Designing a nanobody against a bacterial HicB-like antitoxin

The target is a bacterial protein containing a HicB-like antitoxin domain, and the sequence used here may represent only part of it.

Target sequence: MAKKSMRYTATDGKMVLVLEVAEEGGFTVTAPFIPGLDTEAETLEEAFAMAKDCAAALKSARAQMARRRKRISRSDTR

Starting nanobody: QVQLVESGGGLVQPGRSLRLSCAASGYSFDHRSLAWYRQAPGKQRELVASITSNGMTLYADSVKGRFTISRDNGKNTVYLQMNSLKPEDTAVYYCNVHGLPYWGQGTQVTVSS

Backbone model:
Amino acid sequence: MAKKSMRYTATDGKMVLVLEVAEEGGFTVTAPFIPGLDTEAETLEEAFAMAKDCAAALKSARAQMARRRKRISRSDTR
Amino acid sequence: QVQLVESGGGLVQPGRSLRLSCAASGYSFDHRSLAWYRQAPGKQRELVASITSNGMTLYADSVKGRFTISRDNGKNTVYLQMNSLKPEDTAVYYCNVHGLPYWGQGTQVTVSS
């Protein structure tokens, strides 16, 4: 039988996270104000550490994708 | 010897407030995450709220906006302010230090007309 997942809302005073208990243990972590943030953690402290790392990775990946689009455009004009 | 003593429970009408306290002896709360759990008869113990050493907080959605966890490291005490109490909040409430297997006797909260 499927278990009902417990859902929690957490904050460090700046970032807000939603934590849901995962079937394998720990939490799945999302951020209502940071689209695309999705990570996992075993503890509240880890949740914020992982969320900050994930937010930084999202920012970097989006900048990298913008640079790749620019390179592809130059390549097309060879 | 580590001891945890929960207090502040009682019988109250719906919509009223209670403030729970948990004091530790034989152990300092410094640098540890603290939590309140509750257990109703016939149910599993569930996490209600947590607070880290640097003040991050977590609340079960069923109590978010009504309950507030706080800590006073100088008094080695964690608190749970419970506002707008509902019959569904009826349970024995326990505090816990994350990573340690110590539990007190708990404090009974009963919300009934």

The binding site combines a strand running from target Arg7 to Thr11, the loop residue Asp12, and a nearby helix bearing Leu44, Glu45 and Phe48. The nanobody meets it mainly through CDR2 and the neighbouring framework. Residues are numbered sequentially along each chain, rather than by an antibody scheme.

All structures and binding outcomes here are computational predictions, not measurements. Each variant is made from the running best, at first the starting nanobody, and compared with it. Every substitution is in the binder.

1. Problem: Suppose the running best acquires Ser50 to Asn. Which way would binding move? Solution: Upward, the prediction says. Ser50, in CDR2, has no steady contact, whereas Asn rests against target Leu44, and binder Asp61 gains a hydrogen bond to the backbone of target Thr9. The slightly longer side chain probably fills spare room beside the helix. Asn50 is carried forward.

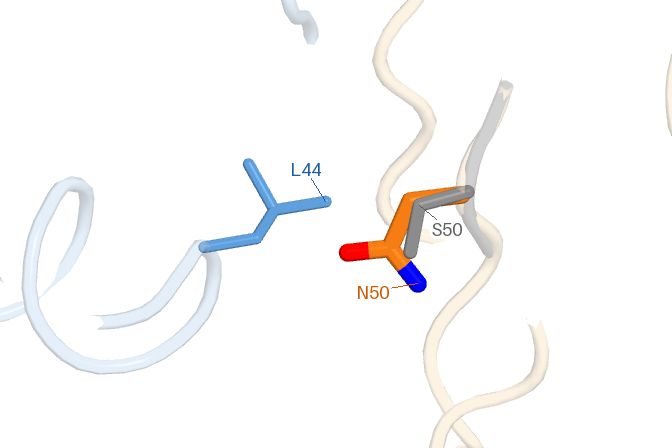
Ser50 to Asn beside target Leu44, with the old side chain gray, the new one orange and target residues blue, as in all the close-ups. Each close-up shows one of several predicted models, with close polar atoms joined by dashes; the discussion ignores those that don't recur across predictions.

2. Problem: How do Ser33 to Asn and Leu58 to Trp together affect recognition of the target? Solution: Predicted recognition suffers badly. In the running best, CDR1 Ser33 hydrogen-bonds to target Glu45, and CDR2 Leu58 nestles among target Tyr8, Ala10 and Leu44. The variant yields no reliable bound structure. Trp may be too large for that hydrophobic space, although the two substitutions cannot be separated here. Neither is kept.

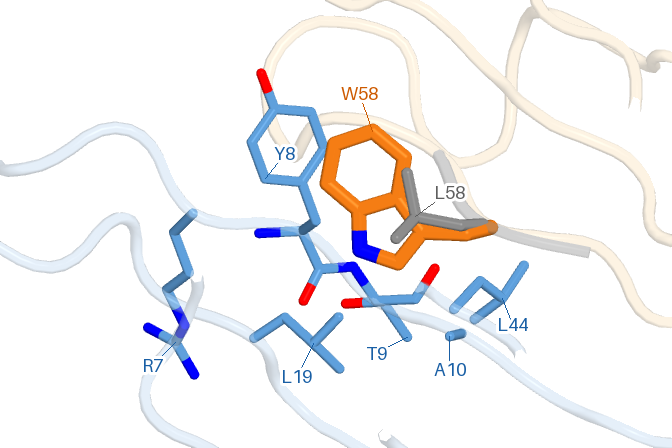
Leu58 to Trp, laid onto the earlier design's pose, near target Tyr8, Ala10, Leu19 and Leu44.

3. Problem: If His98 to Arg went into the binder, would the complex be more or less stable? Solution: About equally stable, as modelled. His98, in CDR3, only grazes target Thr43, and Arg only grazes target Glu42. Opposite charges can attract, but so marginal a contact seems to add little. The running best stands.

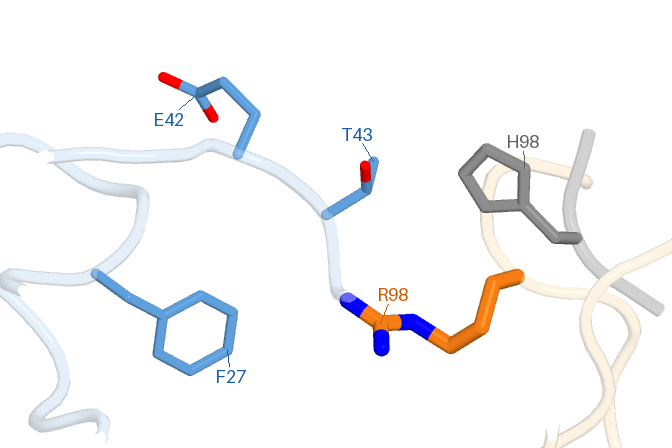
His98 to Arg near target Phe27, Glu42 and Thr43.

4. Problem: Would the Thr57 to Ser variant outcompete the running best for the target? Solution: No, it is predicted to lose. This CDR2 position pairs its backbone with that of target Thr11 either way, and binder Met56 even gains contact with target Glu45, so the contacts do not explain the decline. Perhaps Thr, being branched next to the backbone, better supports an extended strand. Thr57 stays.

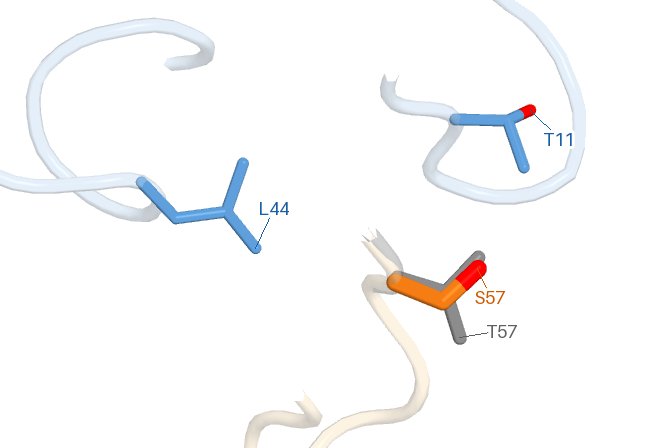
Thr57 to Ser with target Thr11 and Leu44.

5. Problem: How should the Leu58 to Lys variant rank against the running best? Solution: Far below it in predicted binding. Leu's contacts with target Tyr8, Ala10 and Leu44 give way to a complex that cannot be modelled with confidence. Lys would bring a charge into nonpolar surroundings, where shedding its water is probably costly. Leu58 stays.

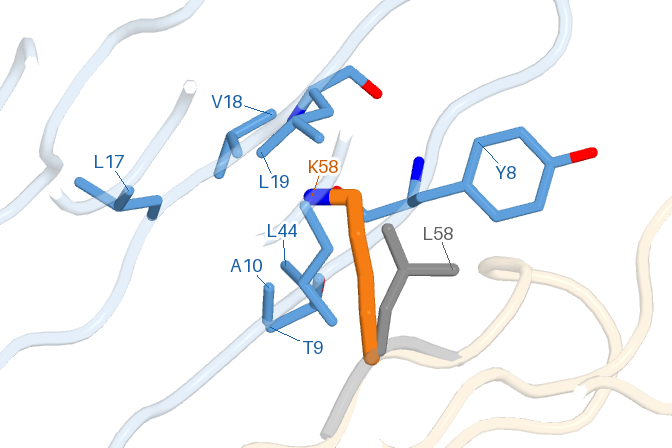
Leu58 to Lys, laid onto the earlier design's pose, near target Tyr8, Ala10, Leu19 and Leu44.

6. Problem: Would His98 to Arg with Leu100 to Gly leave the binder binding any differently? Solution: Yes, it is predicted to bind more strongly. Arg98 again trades a brush with target Thr43 for one with Glu42, and position 100, also in CDR3, has no steady contact as Leu or Gly. Since Arg98 alone makes no clear difference, Gly100 seems to matter, by itself or in partnership. The contacts do not show why, though Gly may let the loop settle differently. Both substitutions are carried forward.

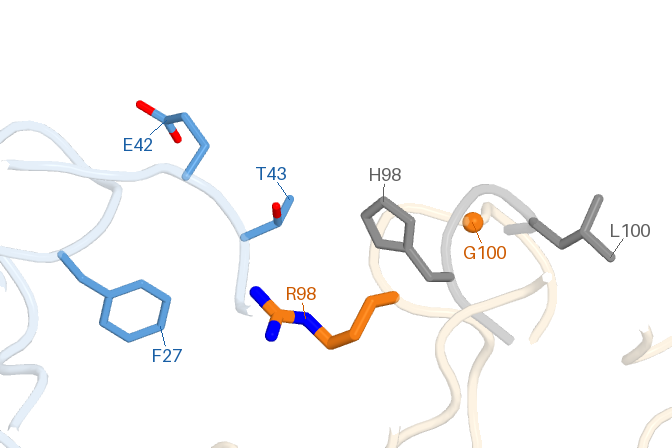
His98 to Arg and Leu100 to Gly, with target Phe27, Glu42 and Thr43.

7. Problem: If the running best acquires Ser33 to Asn, Asn50 to Thr and Leu58 to Met, which way would binding move? Solution: Downward, according to the prediction. Asn33 preserves the hydrogen bond to target Glu45, and Met58 still meets target Tyr8, Ala10 and Leu44. Thr50, however, hardly reaches target Leu44, and binder Thr52 loses contact with target Glu45. A looser fit against the helix is a plausible cause, but no single substitution can be blamed. The variant is set aside.

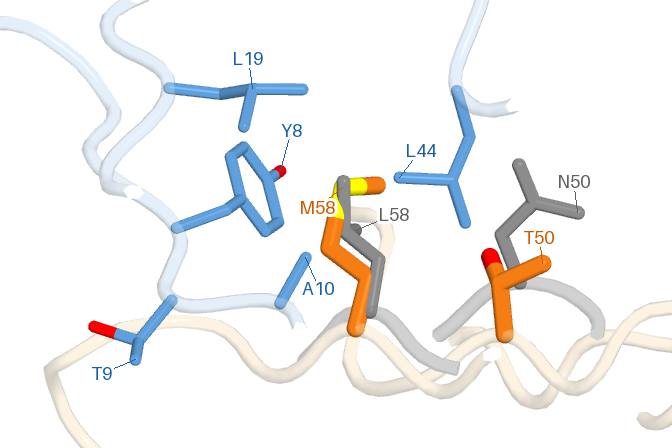
Leu58 to Met and Asn50 to Thr, with target Tyr8, Ala10, Leu19 and Leu44.

8. Problem: What do Thr52 to Ser, Leu58 to Ala and Tyr59 to Asp, all in CDR2, do to recognition? Solution: Recognition is predicted to suffer greatly. Thr52 touches target Leu44 and Glu45, but Ser reaches only Glu45. Ala58 keeps target Ala10 and Leu44 while losing Tyr8. Asp59 retains the backbone pairing with target Thr9, yet binder Lys64 loses its hydrogen bond to that residue. Trimming several side chains at once probably leaves the interface underfilled. None is kept.

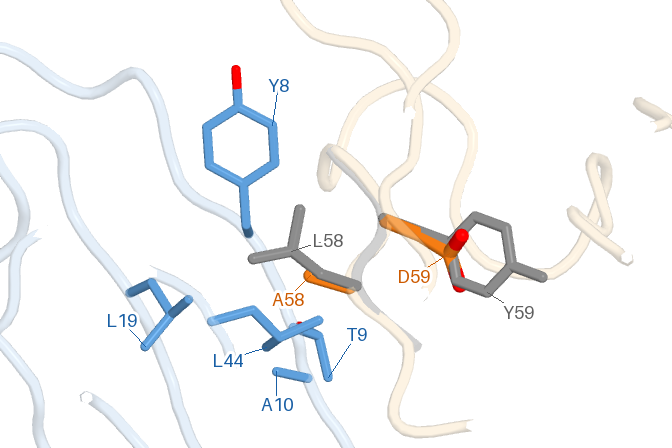
Leu58 to Ala and Tyr59 to Asp, with target Tyr8, Thr9, Ala10 and Leu44.

9. Problem: With Asn50 to Trp, Thr52 to Arg and Thr57 to Ser, would the complex be more or less stable? Solution: Much less stable, by prediction. Before the change, Asn50 and Thr52 lie against target Leu44, Thr52 also meets Glu45, and Thr57 pairs with target Thr11. Afterwards no dependable binding arrangement emerges. Arg might seem a good partner for Glu45, but two large side chains probably crowd the helix, and Ser57 is already unfavourable alone. The running best is unchanged.

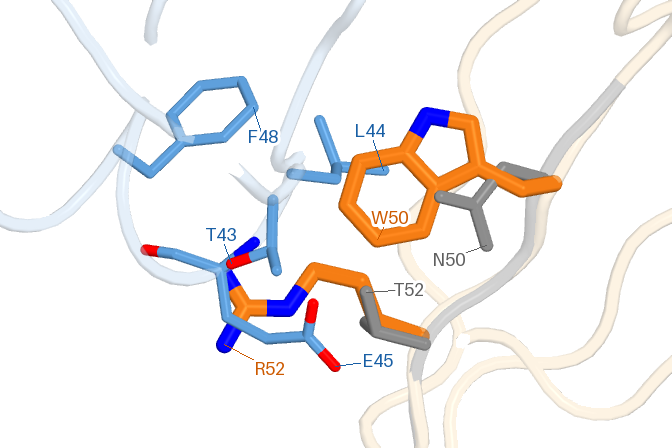
Thr52 to Arg and Asn50 to Trp, laid onto the earlier design's pose, near target Thr43, Leu44, Glu45 and Phe48.

10. Problem: Would a variant with Arg32 to Asp, Met56 to Ala and Pro101 to Asn outcompete the running best? Solution: Yes, the modelling suggests it would. Position 32 in CDR1 and position 101 in CDR3 make no steady contact before or after. In CDR2, Met56 touches target Asp12, Leu44 and Phe48, while Ala touches only Asp12 and Phe48. A smaller residue may seat more easily here, or the other substitutions may act through loop shape or overall charge, so the credit belongs to the group. All three are carried forward.

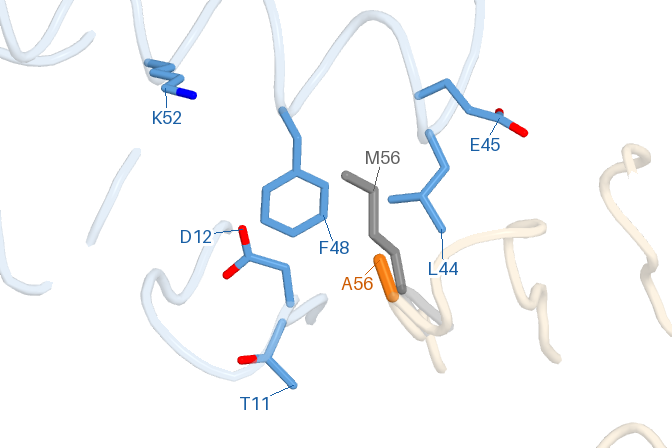
Met56 to Ala with target Asp12, Leu44, Glu45 and Phe48.

11. Problem: Where should the Leu58 to Ser variant rank against the running best? Solution: Below it in predicted binding. Ser still touches target Ala10 and Leu44 but no longer Tyr8, and binder Asp61 loses its hydrogen bond to the backbone of target Thr9. A small polar side chain apparently leaves this hydrophobic space partly empty. Leu58 is retained.

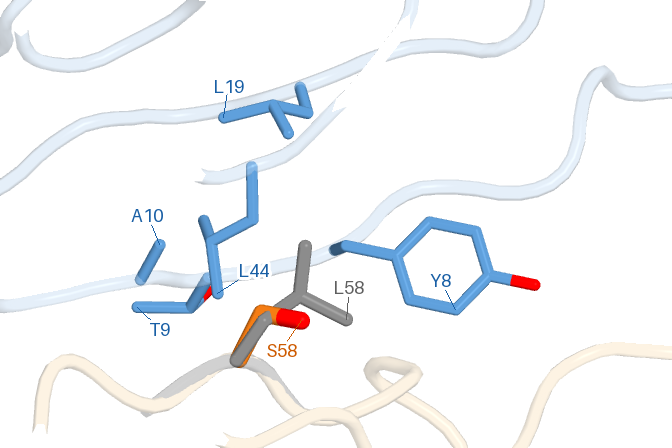
Leu58 to Ser with target Tyr8, Thr9, Ala10 and Leu44.

12. Problem: Would Thr57 to Ile with Leu58 to Met make the binder bind any differently? Solution: No, predicted binding is essentially the same. Ile57 maintains the backbone pairing with target Thr11. Met58 keeps Leu's contacts with target Tyr8, Ala10 and Leu44 and also reaches Leu19. Both look like conservative replacements, since Ile branches as Thr does and Met is nonpolar and close to Leu in size. With no clear gain, neither is adopted.

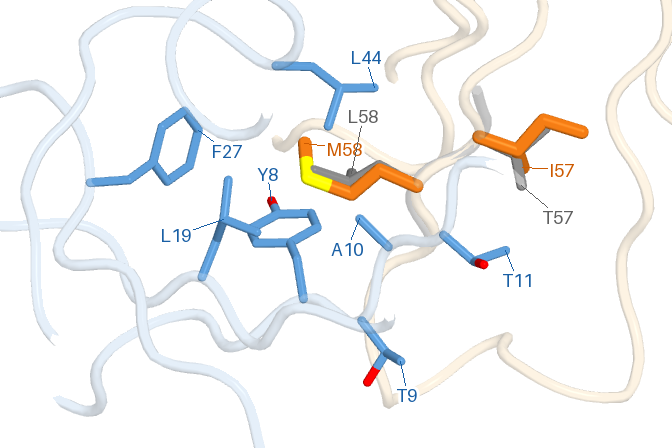
Leu58 to Met and Thr57 to Ile, with target Tyr8, Ala10, Thr11, Leu19 and Leu44.

13. Problem: Imagine the running best acquiring Ala56 to Ile. Which way would binding move? Solution: Downward, in the model. Ile adds target Leu44 to the existing contacts with Asp12 and Phe48. Elsewhere, though, hydrogen bonds disappear between binder Ser33 and target Glu45, and between binder Asp61 and the backbone of target Thr9. The extra bulk may nudge the binder out of position, so that a local gain costs more at a distance. Ala56 stays.

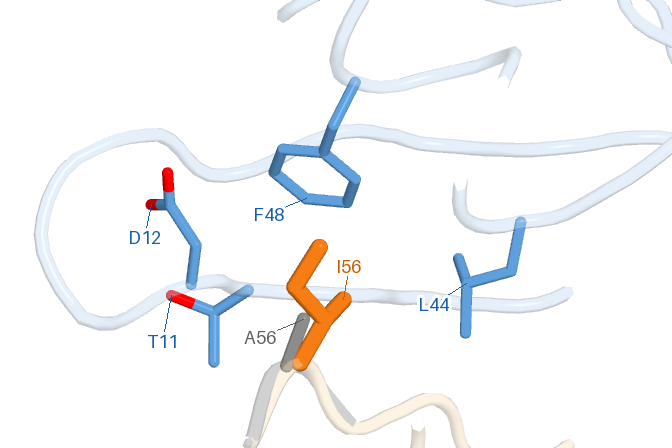
Ala56 to Ile with target Thr11, Asp12, Leu44 and Phe48.

14. Problem: How does Leu58 to Phe affect recognition of the target? Solution: Predicted recognition falls sharply. Where Leu fits among target Tyr8, Ala10 and Leu44, Phe leaves no trustworthy model of the complex. Being hydrophobic is evidently not enough, and a broad, rigid ring probably cannot fit where Leu and the flexible Met can. The variant is dropped.

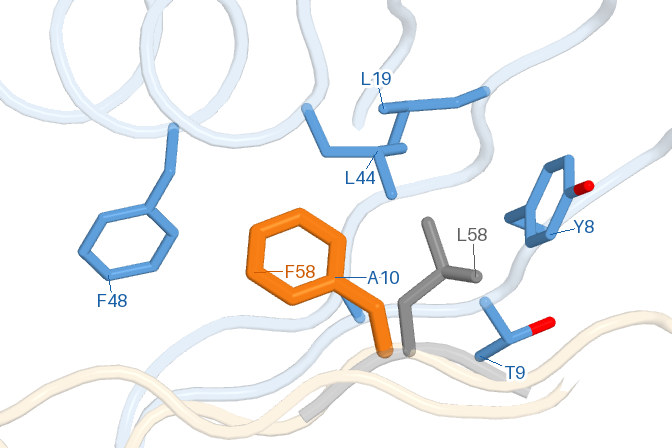
Leu58 to Phe, laid onto the earlier design's pose, near target Tyr8, Ala10, Leu44 and Phe48.

15. Problem: If Tyr59 to Ile went into the binder, would the complex be more or less stable? Solution: Its computed stability is about equal. Both residues hydrogen-bond to target Thr9 backbone to backbone, and binder Asp61 picks up a contact with target Tyr8. The position seems to contribute chiefly through its main chain, and Ile suits a strand well. Tyr59 remains.

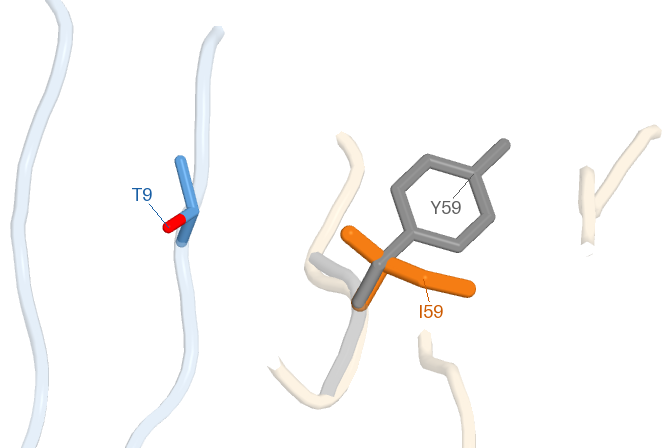
Tyr59 to Ile beside target Thr9.

16. Problem: Would the variant with Asn50 to Phe and Thr57 to Leu outcompete the running best? Solution: No, it is expected to lose by a wide margin. Phe50 touches target Glu45 as well as Leu44, and Leu57 keeps the backbone pairing with target Thr11. Binder Glu46 now meets target Met6, and binder Arg98 forms a salt bridge with target Glu45, but binder Thr52 loses target Leu44. These new contacts may reflect a shifted, poorer fit, caused by the ring at 50, the altered branching at 57, or both. Neither substitution is kept.

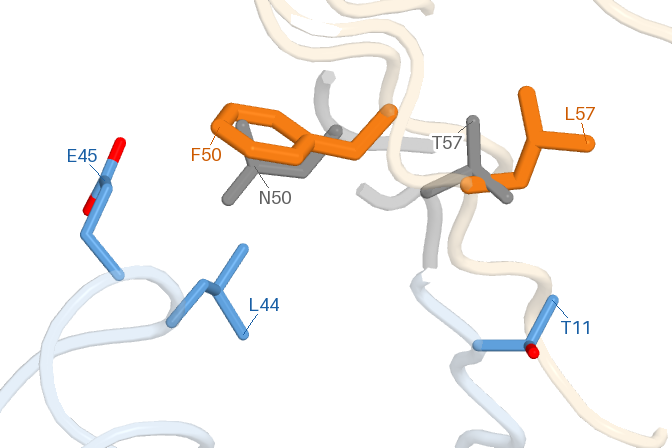
Thr57 to Leu and Asn50 to Phe, with target Thr11, Leu44 and Glu45.

17. Problem: How should a variant with Ser33 to Thr, Leu58 to Arg and Tyr59 to Pro rank against the running best? Solution: Far below it, as predicted. The original residues supply a hydrogen bond to target Glu45, packing against Tyr8, Ala10 and Leu44, and backbone pairing with Thr9, respectively. The variant cannot be placed on the target with confidence. Arg would put a charge in the hydrophobic space, and Pro lacks the backbone NH used in strand pairing. Either could be responsible, and the part played by Thr33 is unknown. The running best stands.

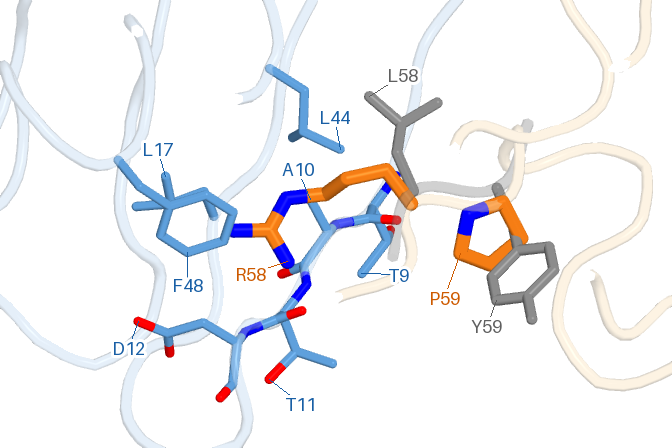
Leu58 to Arg and Tyr59 to Pro, laid onto the earlier design's pose, near target Thr9, Ala10, Leu44 and Phe48.

18. Problem: Would Thr52 to Asp leave the binder binding any differently? Solution: Yes, more weakly in the prediction. Thr lies against target Leu44 and Glu45, whereas Asp loses Leu44 and brings its negative charge close to that of Glu45. Binder Ser33 also loses its hydrogen bond to that glutamate. Repulsion and reduced nonpolar contact probably both contribute. Thr52 stays.

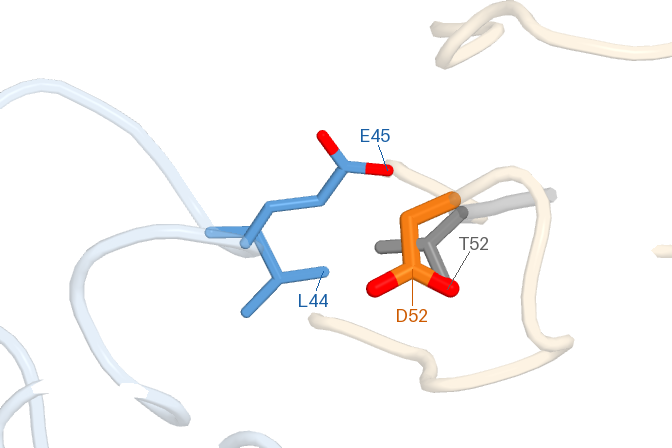
Thr52 to Asp with target Leu44 and Glu45.

19. Problem: Were the running best to acquire Ser33 to Tyr, which way would binding move? Solution: Steeply downward, by prediction. Ser hydrogen-bonds to target Glu45, but Tyr merely leans against it. Tyr also has a hydroxyl, yet its long ring probably holds that group in the wrong place and crowds the carboxylate. Ser33 stays.

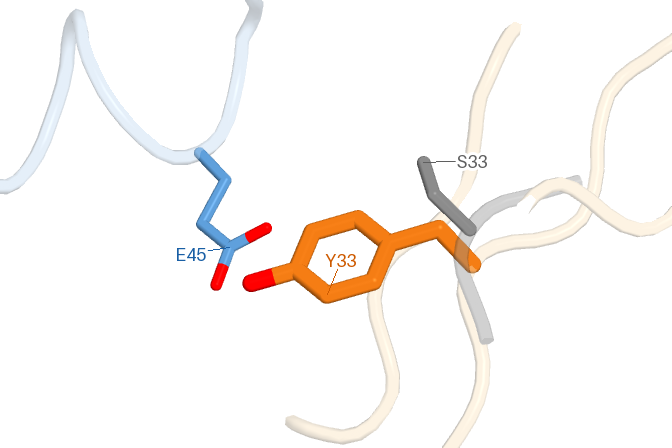
Ser33 to Tyr beside target Glu45.

The best design overall is variant 10, which carries Arg32 to Asp, Ser50 to Asn, Met56 to Ala, His98 to Arg, Leu100 to Gly and Pro101 to Asn. It is predicted to bind far better than the starting nanobody, and its interface is modelled with confidence.

Final nanobody: QVQLVESGGGLVQPGRSLRLSCAASGYSFDHDSLAWYRQAPGKQRELVANITSNGATLYADSVKGRFTISRDNGKNTVYLQMNSLKPEDTAVYYCNVRGGNYWGQGTQVTVSS

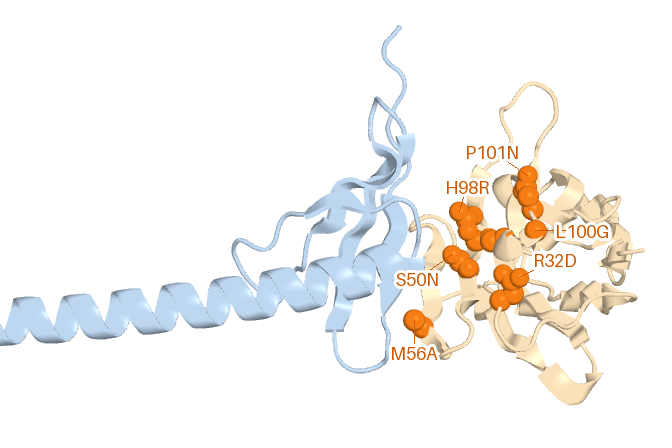
The whole final complex, with the target pale blue, the binder pale orange and side chains that differ from the start shown as orange spheres.

For this target, the predictions favor a binder that pairs with the exposed strand. Binder Thr57, Tyr59 and Asp61 make backbone hydrogen bonds to target Thr11, Thr9 and Arg7. Position 57 seems to prefer Thr or the similarly branched Ile, and position 59 accepts Tyr or Ile. The framework completes this edge: Asp61 forms a salt bridge with target Arg7, Asp61 and Lys64 hydrogen-bond to target Thr9, and Leu47 and Ala60 lie against target Tyr8. These framework residues are never varied, so their alternatives remain unknown.

Between strand and helix, the predictions favor a medium-sized, nonpolar, nonaromatic side chain at binder position 58, with Leu retained and Met apparently tolerated. Facing the helix, they favor compact residues: Asn50 against target Leu44, uncharged Thr52 against Leu44 and Glu45, Ala56 by Asp12 and Phe48, and a small hydrogen-bond donor, Ser33, for Glu45. The retained changes at binder positions 32, 98, 100 and 101 accompany predicted gains that direct contacts do not explain.

The predictions disfavor a ring, a charge or a very small residue at 58, Ser at 57, Ile at 56, an acid at 52 and Tyr at 33. Large rings at 50 and Pro at 59 also look risky, though they appear only alongside other substitutions. Throughout, a close fit that preserves the existing hydrogen bonds is favored over extra contacts gained through bulk.